The target was the bacterial transcription elongation factor GreB.

Target sequence: MRDDHDDDDDEAAGPRAIDGVSRYITPAGMEATRRELGALLHEERPRIVEIVSWAAGNGDRSENGDYLYGKKRLREIDRRVRFLTRRIEKAIVVDPAAQTQRNRVFFGATVTYATVEDVERTVAIVGVDEADLAAGQVSLASPIARALLGGRVGDEVRLMTPGGMELIEILAISYPEPVGADAL

Starting minibinder sequence: MSEKEEELEEQIEEVIEKMIELFANKPNLPNEEKDKEFDKLFKRKQELKLELEEEKEKEKKKKKKR

The two are predicted to dock like this:
Amino acid sequence: MRDDHDDDDDEAAGPRAIDGVSRYITPAGMEATRRELGALLHEERPRIVEIVSWAAGNGDRSENGDYLYGKKRLREIDRRVRFLTRRIEKAIVVDPAAQTQRNRVFFGATVTYATVEDVERTVAIVGVDEADLAAGQVSLASPIARALLGGRVGDEVRLMTPGGMELIEILAISYPEPVGADAL
Amino acid sequence: MSEKEEELEEQIEEVIEKMIELFANKPNLPNEEKDKEFDKLFKRKQELKLELEEEKEKEKKKKKKR
Repeated sequence: MRDDHDDDDDEAAGPRAIDGVSRYITPAGMEATRRELGALLHEERPRIVEIVSWAAGNGDRSENGDYLYGKKRLREIDRRVRFLTRRIEKAIVVDPAAQTQRNRVFFGATVTYATVEDVERTVAIVGVDEADLAAGQVSLASPIARALLGGRVGDEVRLMTPGGMELIEILAISYPEPVGADAL
Repeated sequence: MSEKEEELEEQIEEVIEKMIELFANKPNLPNEEKDKEFDKLFKRKQELKLELEEEKEKEKKKKKKR
């Protein structure tokens, strides 16, 4: 859970969480979301319910360990289940491999860019809830994705950072090749 | 954050939403027509971002004025 900190967010006017860009997700991201929801509903929640029921039946409330932990975990699970369920209901799945205009930065693009100091970086633009920074993924809502969106190779775009606006140049854009296209 | 900054952020958001809708939701438009519209939206976004940069620099100078 992130802190709402105005100084750390260039978007001090508040996020556009559910209605805008947050609805887009890759097929892999949707599968992962459905898998997490299933694990919570069919595996973890039932296990915690049994722990809480056993603790309550034994008067474990006076010791408070398993009962309090279990009740707290159930609330966390239920909050997460509601969140994931709403995401699945509102999600728009966009397959990057199906992109026909591959010369512009859209959802699902992998983009290589250079800073004014000639430092090259590569990011893949994915949905808000699926981005893994360690894997080089950034969310569609991130400052870097918003700066790159719509750009072509050779375009210079402005990236807002905590230190100010930085100019970056798009060097390469790629999308996954369609799986099973004609070759099957 | 100034009122001007808020207005600029809102306008940038609107442009971004239009680009995403055009990218994701207009398969019927010919690619050449889509590309012209993308050029307009991208140019508008860059202009708004420049204006936002100038406004943030103005506010920064006010805070360092001592």

All structures and effects on binding described here were computed, and none was measured experimentally.

## Mutant 1

The binder substitutions E13->M + E53->L ranked worse than the starting design, which remained the incumbent. E13 in helix 1 had formed a salt bridge with target R146, and E53 in helix 2 another with target R158. The hydrophobic replacements lay against target R146 and M165, respectively, but could not pair with a charge. Losing one or both bridges may explain the decline.

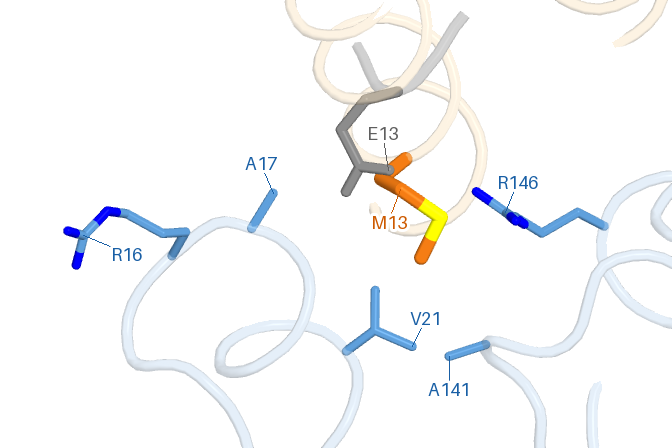
E13->M near target R146, with the old side chain gray, the new one orange and target residues blue. These views use one predicted model apiece and draw its polar contacts as dashes; the description keeps to bonds found in a majority of the models.

## Mutant 2

With I20->A + F23->Q, predicted affinity rose, and this helix 1 mutant became the incumbent. I20 had touched target V21, Y24, L140 and L149, whereas alanine reached only Y24. Glutamine preserved the phenylalanine's contact with target F106 and added a hydrogen bond to the backbone of target F107. The new bond or relief of crowding could have helped, but the substitutions were not tested separately.

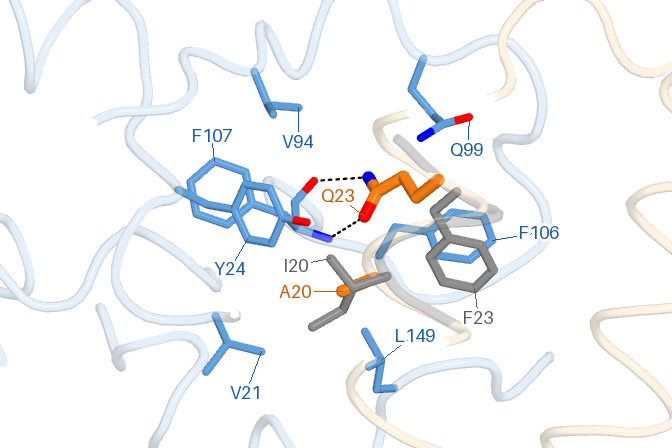
I20->A + F23->Q among target V21, Y24, F106, F107 and L149.

## Mutant 3

E13->H + E17->D ranked about level with the incumbent and was not kept. Histidine replaced the salt bridge to target R146 with a hydrogen bond and packing, which may have compensated. Binder position 17, previously without a stable partner, only grazed target V21.

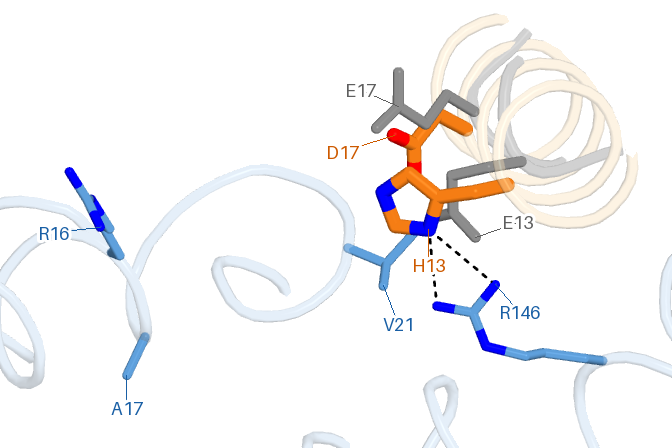
E13->H + E17->D beside target V21 and R146.

## Mutant 4

N31->E + K45->E, both in helix 2, gave a far poorer predicted binder and was discarded. K45 had donated hydrogen bonds to the backbone of target R146, A147 and L149. Glutamate cannot donate to backbone carbonyls and scarcely reached this site, the likeliest cause of the drop. E31 turned marginal contacts with target T100 and Q101 into hydrogen bonds, but other interactions disappeared, including the bond from binder Q46 to the backbone of target E156.

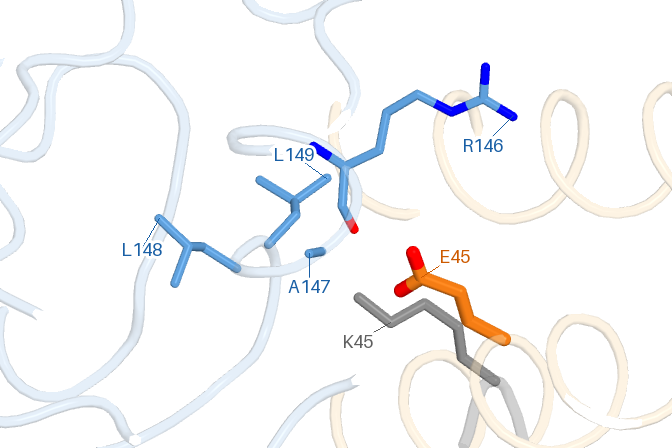
K45->E beside target R146, A147, L148 and L149.

## Mutant 5

K49->Y was predicted to stabilize the complex and was carried forward. The helix 2 lysine had rested against target R158 and hydrogen-bonded to its backbone. Tyrosine gave up that bond but contacted both R158 and target M165. Its broad ring probably suited these long side chains, enough to outweigh the lost contacts of binder A24 with target Y24 and binder K34 with target Q101.

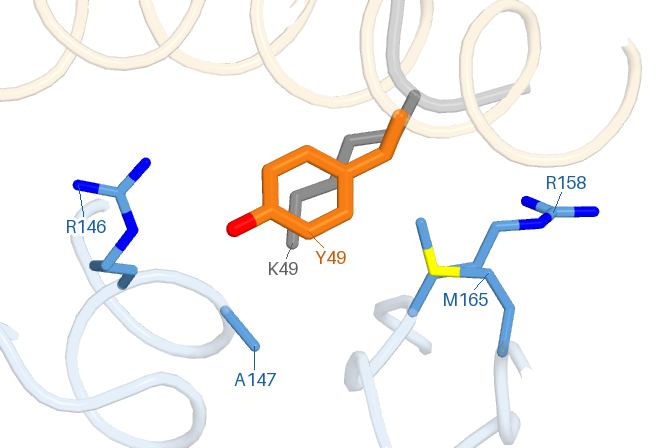
K49->Y near target R158 and M165.

## Mutant 6

F38->I + K56->M, in helix 2, ranked better and became the incumbent. Isoleucine retained contact with target R104 but released target F106, while binder position 56 exchanged a glancing contact with target M160 for equally faint ones with G164 and M165.

In helix 1, A24 now met target F106, A20 gained a backbone hydrogen bond to target Y24, and Q23 switched its bond from the backbone of target F107 to that of V105. Binder E17 lost a salt bridge to target R23. The smaller residue at 38 may have let helix 1 settle more favorably, although neither substitution was tested alone.

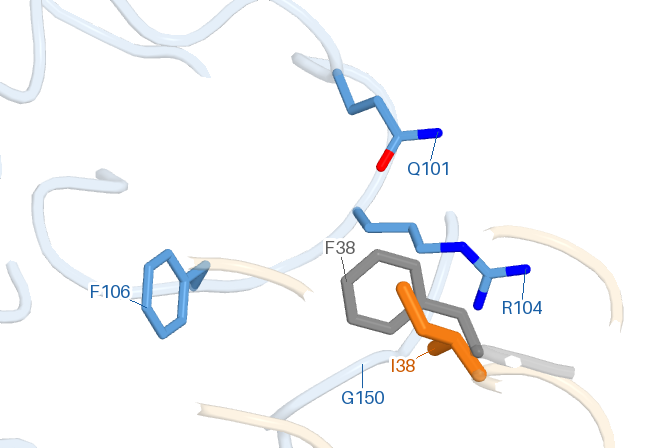
F38->I beside target R104 and F106.

## Mutant 7

E21->Q + N31->T left predicted affinity essentially unchanged, and the incumbent stood. Glutamine lost the salt bridge from binder E21 to target R23, and threonine lost the asparagine's faint contact with target Q101. Neither interaction appeared to contribute much.

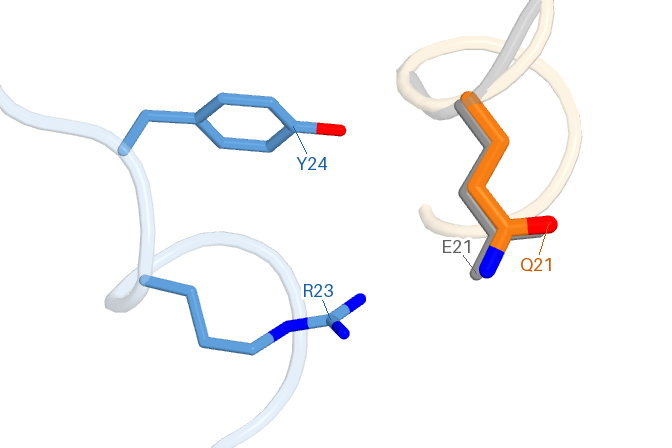
E21->Q next to target R23 and Y24.

## Mutant 8

Predicted affinity fell with M19->Y + Q23->I, and the pair was dropped. Tyrosine kept the methionine's contact with target L149 and extended to G150. Isoleucine still touched target F106, but its nonpolar side chain could not reproduce the glutamine's hydrogen bond to the backbone of target V105. F106 also lost binder A24 as a partner and gained I38. The missing bond, the tyrosine's bulk or both could have been responsible.

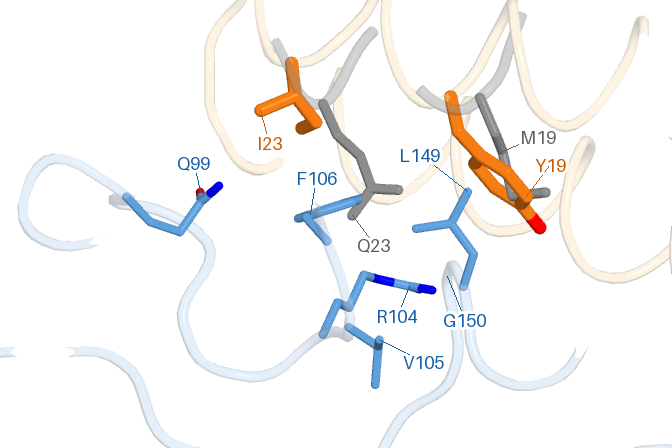
M19->Y + Q23->I near target V105, F106, L149 and G150.

## Mutant 9

E13->S + L50->K made no appreciable difference to the ranking and was not adopted. Serine hydrogen-bonded to target R146 in place of the salt bridge, again suggesting that a polar partner sufficed there. Lysine lay against target R158, which leucine had only brushed. The salt bridge to target R152 passed from binder D39 to D35.

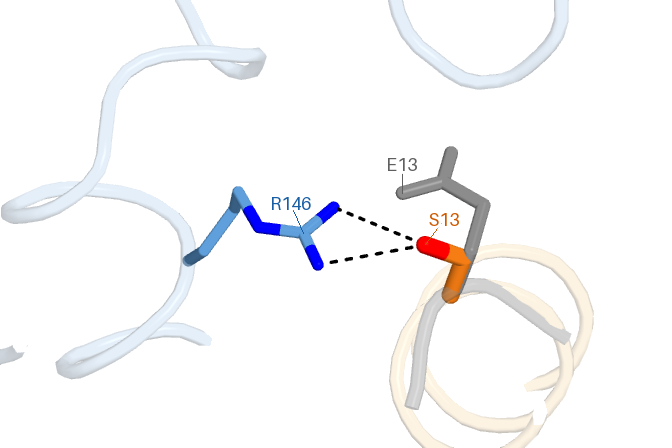
E13->S beside target R146.

## Mutant 10

M19->R was predicted to destabilize the complex greatly and was rejected. Arginine still contacted target L149, as methionine had, but brought a charge to this hydrophobic spot. Along helix 1, I16 lost contact with target L149, A20 no longer lay against target Y24, and Q23 lost its bond to the backbone of target V105. The cost of partly burying a charge plausibly disturbed the seating of the helix.

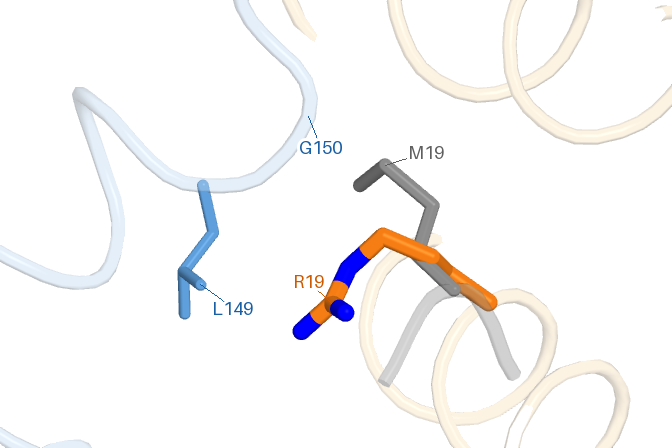
M19->R next to target L149 and G150.

## Mutant 11

K36->A ranked about the same as the incumbent, which was retained. Neither lysine nor alanine at this helix 2 position made a persistent contact with the target, consistent with the neutral result.

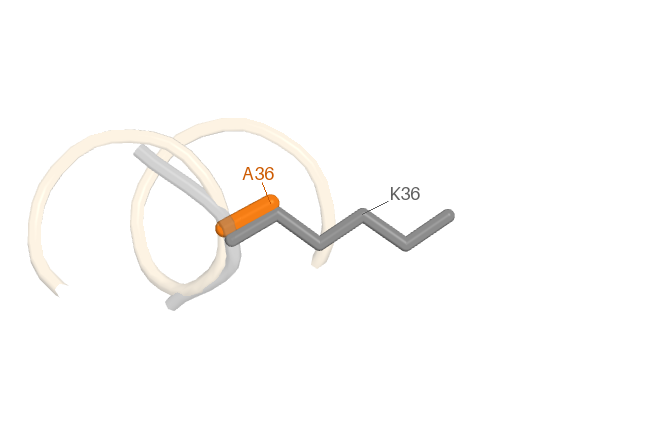
K36->A, with no target residue close enough to be drawn.

## Mutant 12

E21->Q + L50->K was neither a better nor a poorer predicted binder and was set aside. The salt bridge to target R23 was again lost, and contact with target R158 again became closer. Both substitutions had already appeared in neutral pairs, so two small effects seemed likelier than two large ones cancelling.

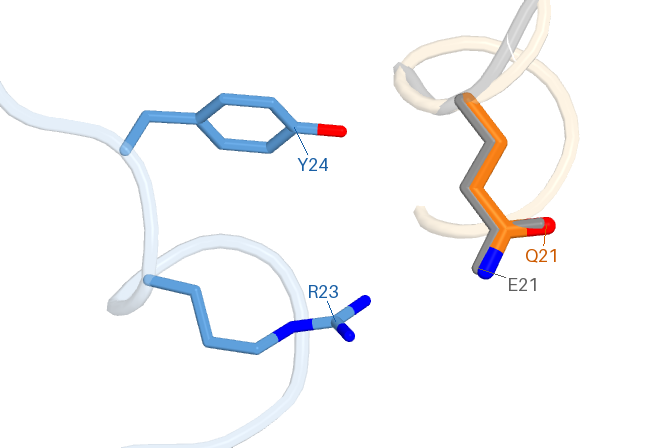
E21->Q beside target R23 and Y24.

## Mutant 13

Predicted affinity held steady with M19->I + N31->E, leaving the incumbent in place. Isoleucine maintained the hydrophobic contact with target L149. E31 hydrogen-bonded to target T100 and Q101, and binder D35 gained a salt bridge to target R152, while binder A20 lost its backbone bond to target Y24. The tolerance of E31 here pointed to K45->E as the main liability in mutant 4.

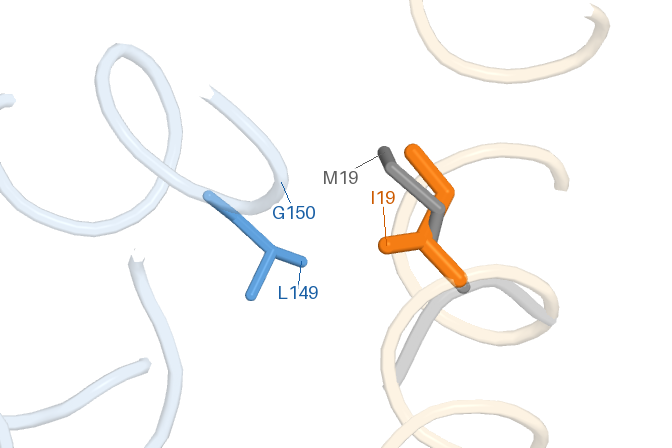
M19->I near target L149 and G150.

## Mutant 14

I16->P + L50->H ranked worse and was not carried forward. Proline kept the isoleucine's contacts with target R146 and L149, and histidine gained a hydrogen bond to target R158. However, binder Q23 lost its bond to the backbone of target V105, and binder A24 parted from target F106. Proline lacks the amide hydrogen that a helix uses, so distortion of helix 1 was a plausible cause.

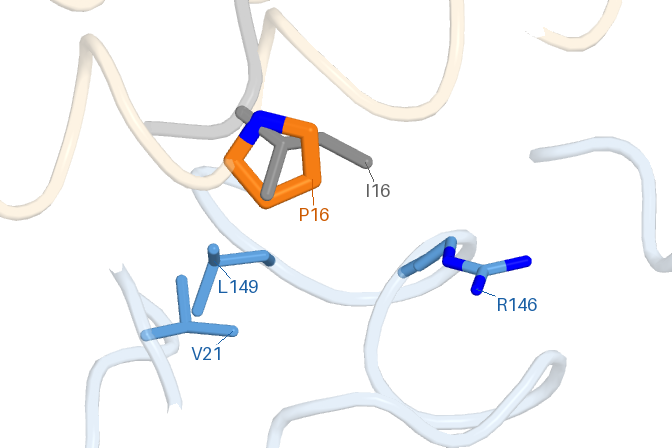
I16->P among target V21, R146 and L149.

## Mutant 15

M19->I + L50->K ranked on a par with the incumbent and did not replace it. Isoleucine took over the methionine's contact with target L149, and lysine engaged target R158 more fully than leucine had. As in their earlier pairings, both seemed tolerated without benefit.

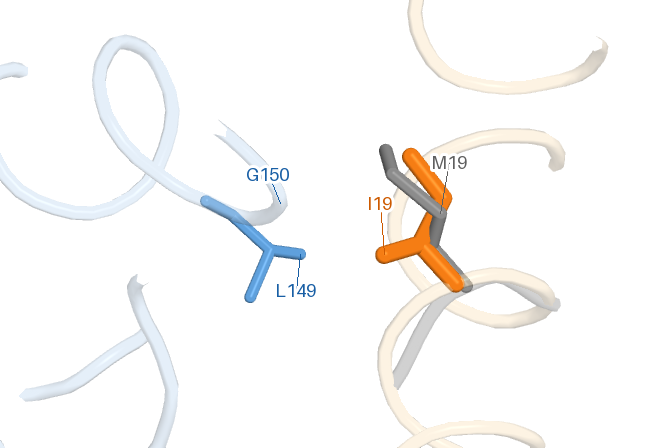
M19->I beside target L149 and G150.

## Mutant 16

E17->L had little effect on predicted affinity and was not retained. Glutamate and leucine both rested against target G20, and the added hydrophobic surface found no new partner.

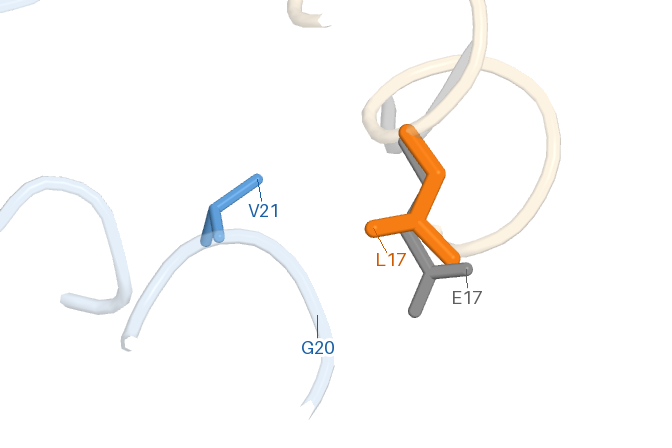
E17->L next to target G20 and V21.

## Final design and target preferences

The best design was mutant 6, which carried I20->A + F23->Q + F38->I + K49->Y + K56->M. It ranked far better than the starting design, and its interface was predicted with confidence.

Final sequence: MSEKEEELEEQIEEVIEKMAELQANKPNLPNEEKDKEIDKLFKRKQELYLELEEEMEKEKKKKKKR

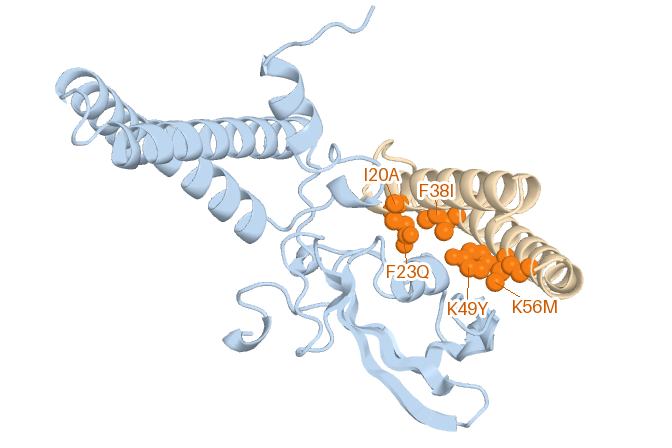
The final complex, with the target pale blue, the binder pale orange and side chains that differ from the start as orange spheres.

On binder helix 1, the predictions favored methionine or isoleucine at 19 against target L149. They also favored a small residue at 20, beside target Y24, together with a glutamine at 23 that could both lie against target F106 and bond to the neighboring backbone. Position 13 accepted acidic or neutral hydrogen-bonding partners for target R146.

On helix 2, the predictions favored lysine at 45 as a donor to the target backbone at R146, A147 and L149, and tyrosine at 49 against target R158 and M165. Isoleucine at 38 and methionine at 56 were supported only as a pair. Binder F42 covered the patch from target L149 to V157, and binder D35 and D39 paired with target arginines, though these three were never varied.

The predictions disfavored arginine at binder position 19 and, on the evidence of paired substitutions, an acid at 45, proline at 16, tyrosine at 19 with isoleucine at 23, and hydrophobic replacement of both E13 and E53. Changes at 17, 21, 31, 36 and 50 offered no evident gain.